# Shaping a nanobody against the ParE toxin

A phenylalanine on a helix marks the binding site on ParE, the toxin of the type II parDE toxin-antitoxin system from Cyclonatronum. The site also takes in other helical residues and a short strand.

Target sequence: MRVTFQPAAQKEMFESVAYYEQKDHGLGSKFLYEIDSTLSLISAYPESGTLLNAYARRVLLKGFPFGVVYRIYNNQIVILAIMHLRRKPNYWVKRS

Starting nanobody (VHH) binder: EVQLVESGGGLVQAGGSLRLSCAASGFISRIIRMTWYRQAPGKEREWVAAITFNGRINYADSVKGRFTISRDNSKNTVYLQMNSLKPEDTAVYYCNVRAITRGNELGNYWGQGTQVTVSS

A model of the two together, with the target as the first chain:
């Protein structure tokens, strides 16, 4: 299934990879690999994510305090957020 | 459509050097990561080296100190300089690019591979 990013989610991904790479050598690459693994899972099993509301789902990243927030729309997966779990729940809800 | 073309493979004696290139054509909004993989006959594809959008480089332990990954952002091209080659480096080498393309679509692109053969 095709994957498309909302602009804000794309920005969150690049910023979070950069943050982890600055924190520790190679950690940004590891974070990016975990994002890729999570996106592959979502692409193969779009309904596997936990429902957060009427339309959005979340899959947690392994080993990082992040979740991938997405929706299924027109047989495409739209990534709504690469969300740090300590942020306010629902800060992404106006993205669609 | 994004297409990847590897080049620079060939036959070389043990201890020799080769430089692989992988050129991406087509529209790319932003490269996330460029990676070299290799696959020897009868074996699983293994990760070799990667360079991320922020310039961070990582190598598999088996190639550290012998291989150097680099890129030219102006040409969307990644290189793998392979020095001190060993027979166990014999494989088809594949380029992989993770990128954001038109419409903010996440793409995962593979080249056709280039054969590297290291004779003793």
């Amino acid at each position: 299934m095709r994957v498309t990013f909302q602009p804000a989610a794309q920005k969150e991904m690049f910023e979070s990879v950069a943050y982890y790479e600055q924190k520790d050598h190679g950690l940004g690459s590891k974070f990016l690999y975990e994002i890729d693994s999570t996106l592959s899972l979502i692409s193969a099993y779009p309904e596997s994510g936990t429902l957060l509301n009427a339309y959005a789902r979340r899959v947690l990243l392994k080993g990082f305090p992040f979740g991938v927030v997405y929706r299924i729309y027109n047989n495409q997966i739209v990534i709504l957020a690469i969300m740090h779990l300590r942020r306010k729940p629902n800060y992404w809800v106006k993205r669609s | 459509e994004v297409q990847l073309v590897e080049s620079g493979g060939g036959l070389v004696q043990a201890g020799g050097s080769l430089r692989l290139s992988c050129a991406a054509s087509g529209f790319i909004s932003r490269i996330i990561r460029m990676t070299w993989y290799r696959q020897a006959p009868g074996k699983e594809r293994e990760w070799v080296a990667a360079i991320t959008f922020n310039g961070r480089i990582n190598y598999a332990d088996s190639v550290k100190g012998r291989f150097t990954i680099s890129r030219d952002n102006s040409k969307n091209t990644v290189y793998l300089q392979m020095n001190s080659l060993k027979p166990e480096d014999t494989a088809v080498y594949y380029c992989n690019v993770r990128a954001i393309t038109r419409g903010n679509e996440l793409g995962n692109y593979w080249g056709q591979g280039t054969q590297v053969t290291v004779s003793s």

Every structure and every rise or fall in binding described here is a computed prediction, unconfirmed by measurement. Residues are numbered sequentially along each chain, without an antibody numbering scheme. All mutations are in the binder, and each candidate is compared with the working design, the best one so far.

## Candidate 1

Q: Gly103 in the binder's CDR3 only grazes target Thr4. If I introduce G103D, does predicted binding go down?

A: No, it holds steady. Asp103 makes the same glancing contact, so its charge probably finds little to interact with. The working design stays as it is.

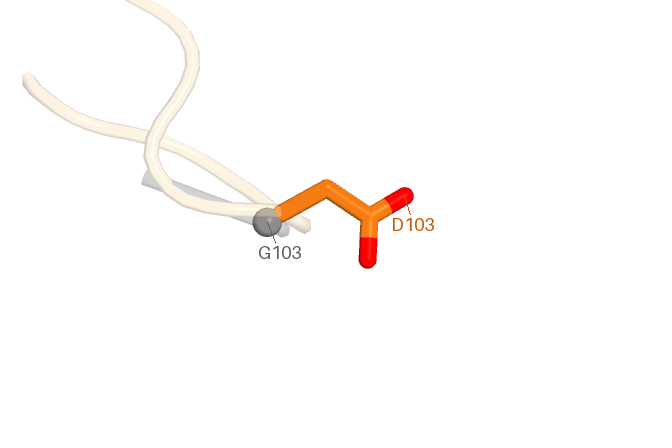
G103D has no target residue near enough to draw; close-ups show old side chains in gray, new ones in orange and target residues in blue. In every panel, a dashed line is a polar contact in that particular model; only those that persist from model to model count as bonds in the text.

## Candidate 2

Q: Asn58 in CDR2 hydrogen-bonds to target Ser29. Is N58V something I'd regret ordering?

A: Not really; predicted binding is about the same. Val58 has no lasting target contact, which suggests the hydrogen bond contributes little. Asn58 stays.

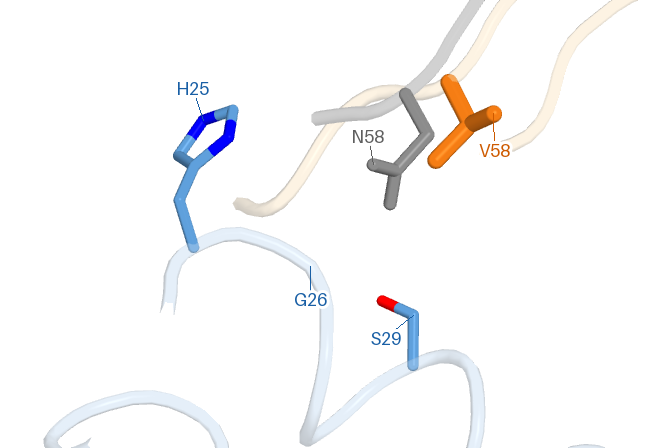
N58V beside target His25, Gly26 and Ser29.

## Candidate 3

Q: Leu106 in CDR3 pairs its backbone with that of target Val3 and nestles against Val3, Phe5 and Leu39. What is the expected affinity change for L106K?

A: A large decrease. No reliable bound arrangement emerges, so new contacts are unknown. Burying a charge among these hydrophobic residues is probably costly. Leu106 stays.

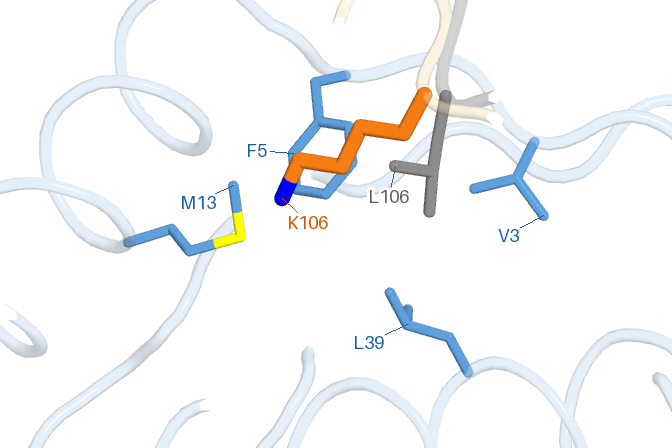
L106K overlaid on the earlier pose, with target Val3, Phe5, Met13 and Leu39.

## Candidate 4

Q: Binder Leu106 still sits against target Val3, Phe5 and Leu39. If I introduce L106R, does predicted binding go down?

A: Yes, it drops sharply, and the binder again cannot be placed with confidence. Arginine, like lysine, likely brings a charge where nothing replaces the water around it. The mutation is discarded.

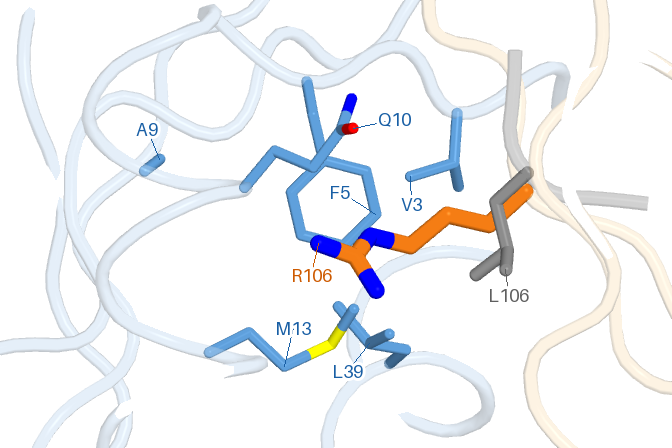
L106R overlaid on the earlier pose, with target Val3, Phe5, Gln10, Met13 and Leu39.

## Candidate 5

Q: Ile57 in CDR2 just brushes target His25. Would I regret ordering I57L?

A: Not really; modelled binding is essentially unchanged. Leu57 makes no persistent contact, and exchanging similar side chains at the fringe seems to matter little. The working design is retained.

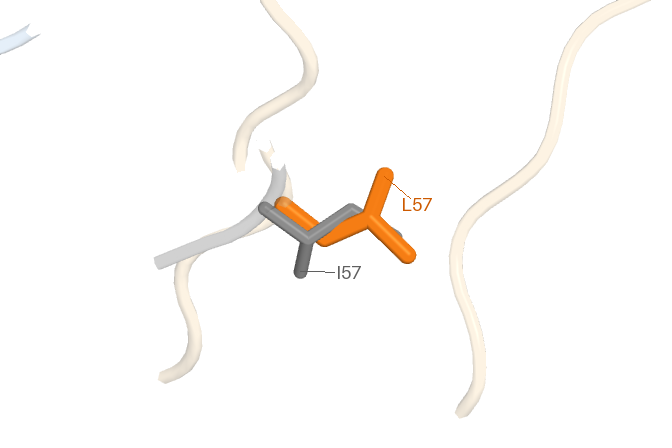
I57L, with no target residue close enough to show.

## Candidate 6

Q: Arg30 in CDR1 lies against target Phe14. What is the expected affinity change for R30E?

A: A decrease. Glu30 still touches Phe14. Binder Asn104 gains a hydrogen bond to the target's Phe5 backbone and binder Glu105 meets target Thr4, while binder Asn58 loses its bond to target Ser29. An aromatic face generally prefers a positive neighbor to a negative one, which may explain the loss. Arg30 stays.

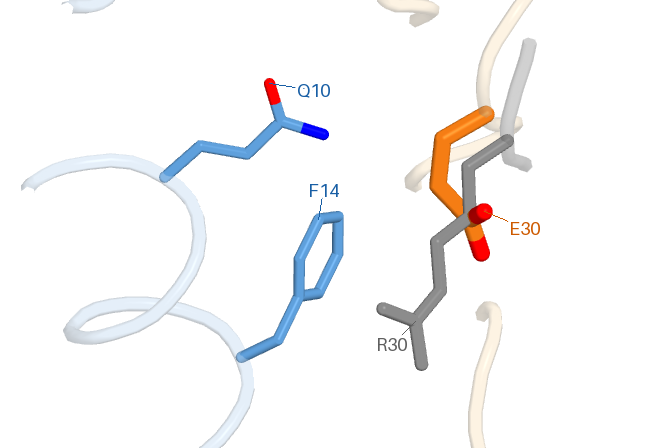
R30E beside target Gln10 and Phe14.

## Candidate 7

Q: Binder Ile57 has only its faint contact with target His25. If I introduce I57E, does predicted binding go down?

A: No, it goes up, and I57E enters the working design. Glu57 has no stable target partner, although binder Glu105 now rests on target Thr4. The contacts do not clearly explain the gain.

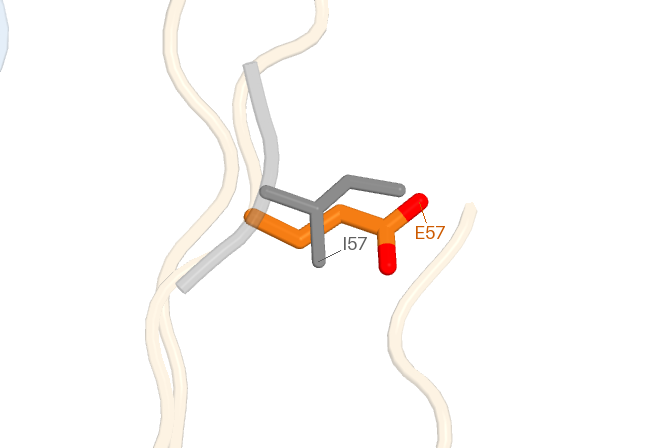
I57E, with no target residue within drawing range.

## Candidate 8

Q: In the new working design, binder Asn58 has no lasting target contact. Is N58S something I'd regret ordering?

A: Not really; computed binding stays level. Ser58 is similarly unengaged, which probably explains the tolerance, though binder Ile100 picks up target Phe14. Asn58 is kept.

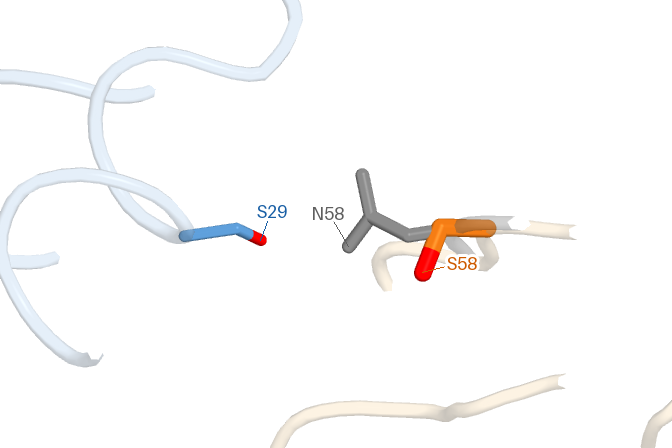
N58S near target Ser29.

## Candidate 9

Q: Phe53 in CDR2 presses against target Phe14 and Val17. What is the expected affinity change for F53R?

A: A decrease. Arg53 keeps Phe14 but loses Val17, and binder Leu106 parts from target Phe5. New contacts from binder Thr52, Arg98 and Ile100 to target Ser29, Ser40 and Phe14, respectively, do not compensate. This nonpolar patch probably suits a ring better than a charge, and Phe53 stays.

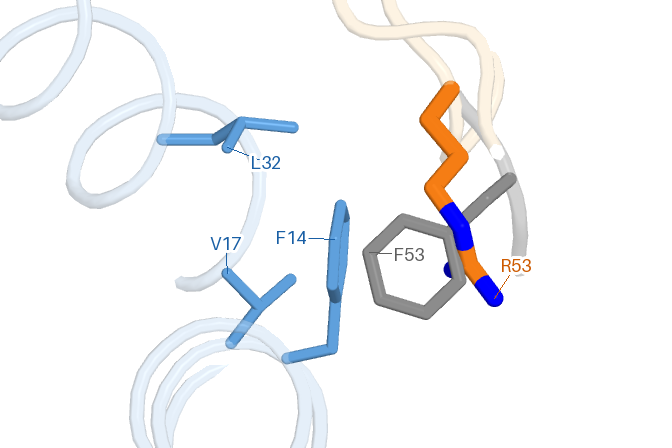
F53R with target Phe14, Val17 and Leu32.

## Candidate 10

Q: Binder Gly103 scarcely reaches target Thr4. If I introduce G103Y, does predicted binding go down?

A: Yes, it drops. Tyr103 also just grazes Thr4, so the contacts offer no explanation. Since aspartate is tolerated, the loop may have trouble accommodating a bulky ring. Gly103 stays.

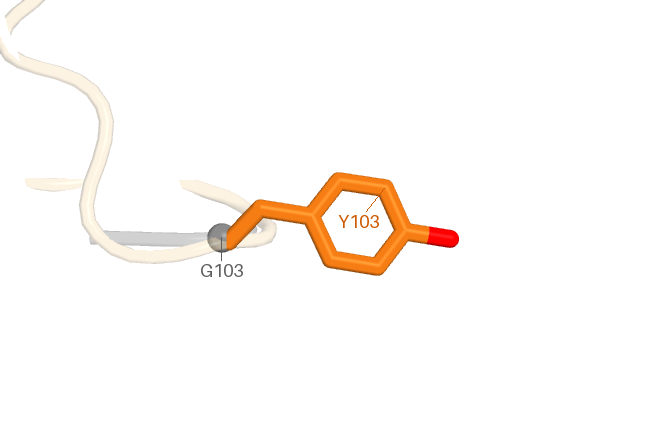
G103Y, with no target residue near enough to appear.

## Candidate 11

Q: Asn104 in CDR3 pairs backbone to backbone with target Phe5 and hydrogen-bonds to target Gln10. Would I regret ordering N104L?

A: Probably; predicted binding gets much worse, and no trustworthy pose emerges. Leucine's side chain cannot hydrogen-bond to Gln10, and that link may help hold the loop against the target strand. Asn104 stays.

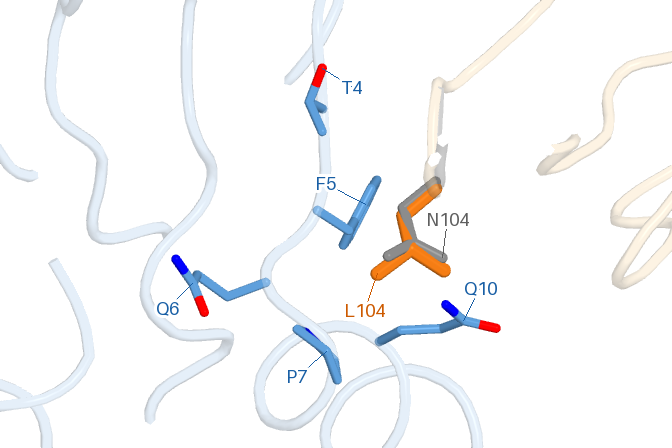
N104L with target Thr4, Phe5, Gln6, Pro7 and Gln10.

## Candidate 12

Q: Binder Leu106 contacts target Val3, Phe5 and Leu39, with a backbone hydrogen bond to Val3. What is the expected affinity change for L106F?

A: A decrease. Phe106 preserves these contacts, but binder Ile100 loses target Phe5 and binder Glu105 loses target Thr4. The larger ring seems to disturb its neighbors, so fit likely matters as well as hydrophobicity. Leu106 stays.

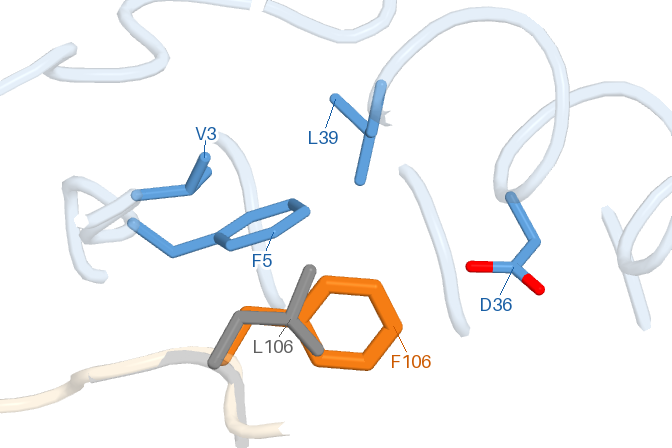
L106F among target Val3, Phe5, Asp36 and Leu39.

## Candidate 13

Q: Arg33 in CDR1 forms a salt bridge with target Asp36. If I introduce R33I, does predicted binding go down?

A: No, it goes up. Ile33 lies against target Leu32, Tyr33 and Asp36. Binder Ala50 and Thr52 also reach target Tyr33, and Thr52 settles against target Ser29. Closer packing apparently outweighs the lost salt bridge. R33I joins I57E in the working design.

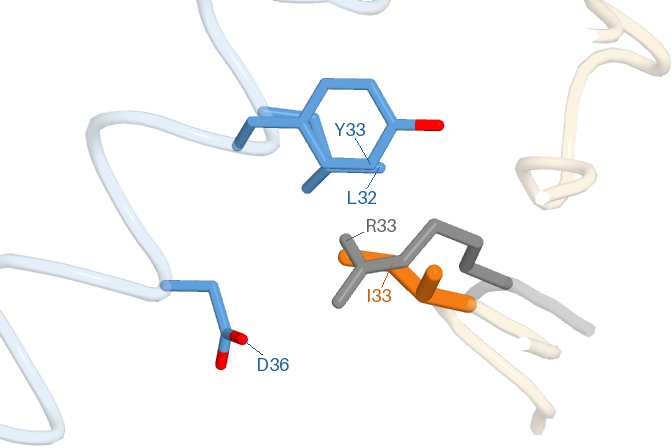
R33I against target Leu32, Tyr33 and Asp36.

## Candidate 14

Q: Binder Ile33 now touches target Leu32, Tyr33 and Asp36. Is I33M something I'd regret ordering?

A: Not really; predicted binding is about the same. Met33 keeps target Tyr33 and Asp36 but loses Leu32. Binder Ile32 gains target Met13, while binder Thr52 loses its hydrogen bond to target Ser29. These changes may roughly cancel, and Ile33 stays.

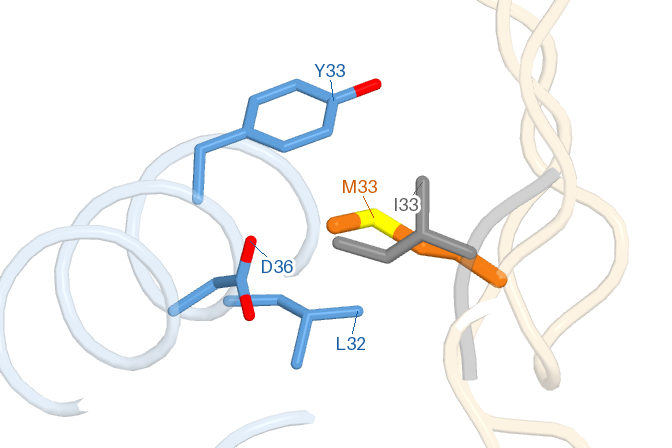
I33M beside target Leu32, Tyr33 and Asp36.

## Candidate 15

Q: Ile32 in CDR1 leans on target Leu32. What is the expected affinity change for I32V?

A: None to speak of. Val32 holds the same contact, so a slightly smaller branched side chain appears sufficient. The working design keeps Ile32.

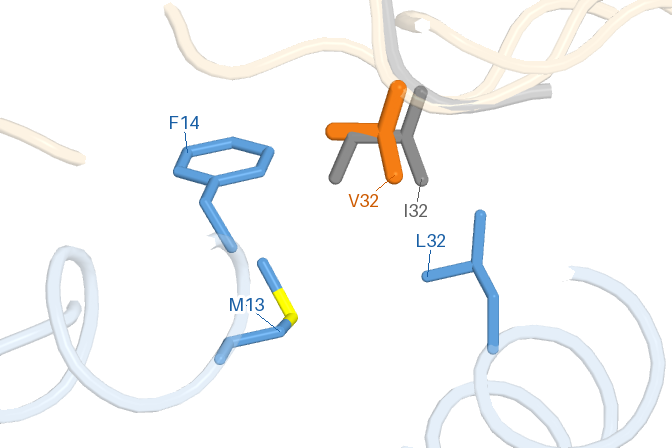
I32V with target Met13, Phe14 and Leu32.

## Candidate 16

Q: Binder Ile33 rests on target Leu32, Tyr33 and Asp36. If I introduce I33E, does predicted binding go down?

A: Yes, it drops steeply, and the binder shifts. Glu33 hydrogen-bonds to target Ser29 and touches Leu32. Binder Ala50 loses target Tyr33 and binder Thr52 loses Ser29, while binder Phe53, Arg56 and Asn58 make new contacts with target Ala18, Glu21 and Gly26, respectively. Repulsion from target Asp36 is a plausible cause, since arginine, isoleucine and methionine all fare better. Ile33 stays.

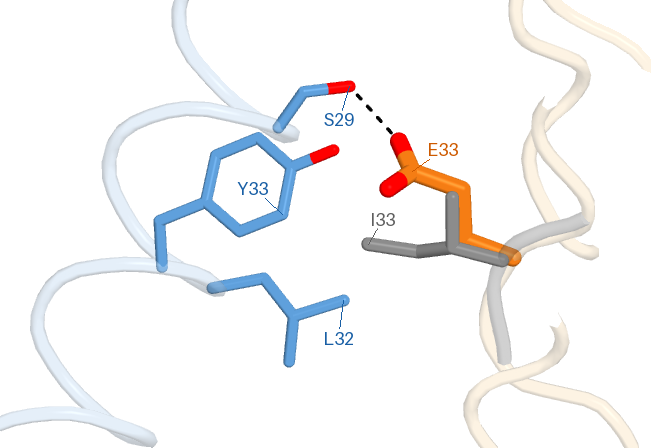
I33E with target Ser29, Leu32 and Tyr33, the old binder overlaid on the new pose.

## Candidate 17

Q: Thr52 in CDR2 hydrogen-bonds to target Ser29 and sits against Ser29, Leu32 and Tyr33. Would I regret ordering T52L?

A: No, it greatly improves predicted binding. The binder repositions, with Leu52 against target Ala18 and Glu21. Binder Ile33 leaves target Leu32, Tyr33 and Asp36 for Glu21, binder Ile32 gains target Val17, and binder Arg30 hydrogen-bonds to target Gln10. Leucine plausibly suits alanine's methyl group and glutamate's nonpolar stem, though the gain may reflect the whole rearrangement. T52L joins the working design.

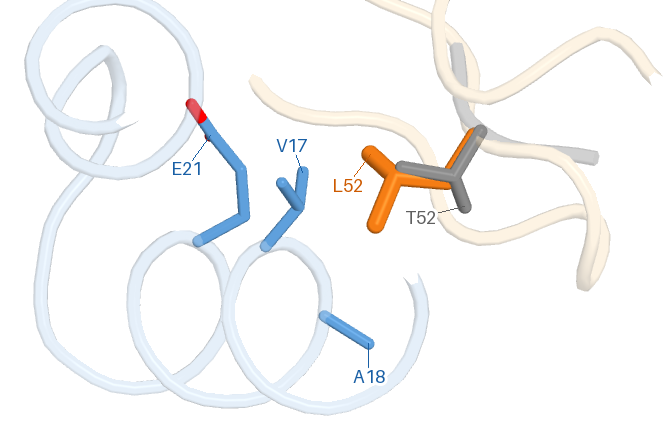
T52L with target Val17, Ala18 and Glu21, the old binder overlaid on the new pose.

## Candidate 18

Q: In the shifted pose, binder Leu106 contacts target Phe5, Met13 and Leu32. What is the expected affinity change for L106K here?

A: A decrease. Lys106 lies along target Phe5, Met13 and Ile35 and forms a salt bridge with Asp36, while binder Ile100 trades target Met13 for Phe14. Having a partner for the charge may explain why the penalty is milder than in candidate 3, but the patch still seems to prefer leucine. Leu106 stays.

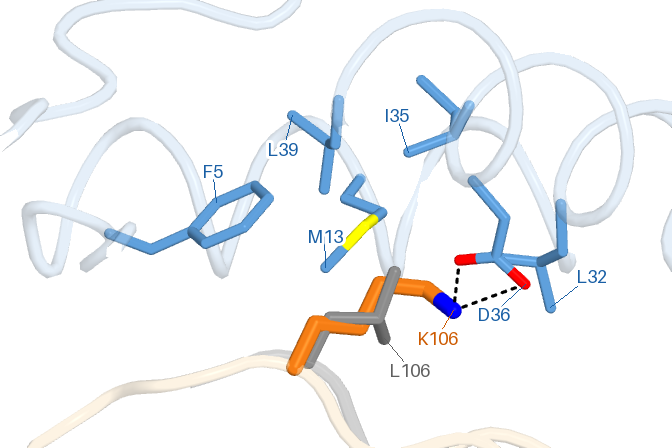
L106K among target Phe5, Met13, Leu32, Ile35, Asp36 and Leu39.

## The resulting design

The best design overall carries R33I, T52L and I57E. It is predicted to bind far better than the starting nanobody, and its interface is modelled with confidence.

Final sequence: EVQLVESGGGLVQAGGSLRLSCAASGFISRIIIMTWYRQAPGKEREWVAAILFNGRENYADSVKGRFTISRDNSKNTVYLQMNSLKPEDTAVYYCNVRAITRGNELGNYWGQGTQVTVSS

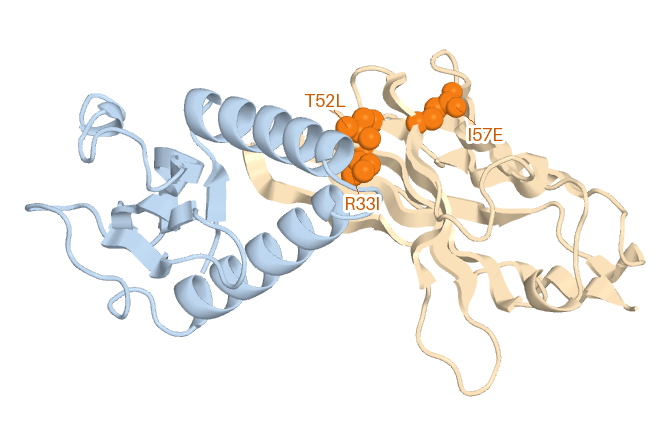
The whole final complex, with the target pale blue, the binder pale orange and side chains that differ from the start as orange spheres.

## What this target wants from a binder

The predictions favor hydrophobic side chains against the target's helices. Binder Ile32, Leu52 and Phe53 together cover target Phe14, Val17, Ala18, Glu21 and Leu32, with binder Ile33 also on Glu21. In the earlier pose, valine serves about as well as isoleucine at binder position 32, as does methionine at 33. In CDR3, Leu106 is preferred in both poses and ends up against target Phe5, Met13 and Leu32, while binder Ile100 covers target Gln10 and Met13.

Around this core, the predictions favor certain polar residues: binder Asn104 bonding to target Gln10 and the Phe5 backbone, and binder Arg30 beside target Phe14. The final model also has salt bridges from binder Arg98 to target Asp36 and from binder Glu105 to target Arg2, plus framework Trp47 against target His25, Gly26 and Ser29, though no candidate tests these. Glutamate is favored at binder position 57 for unclear reasons.

On the binder, the predictions argue against positive charge or an aromatic ring at 106, leucine at 104, glutamate at 30 or 33, arginine at 53 and tyrosine at 103. Most of these comparisons precede the shift that comes with T52L, so their size may differ in the final pose.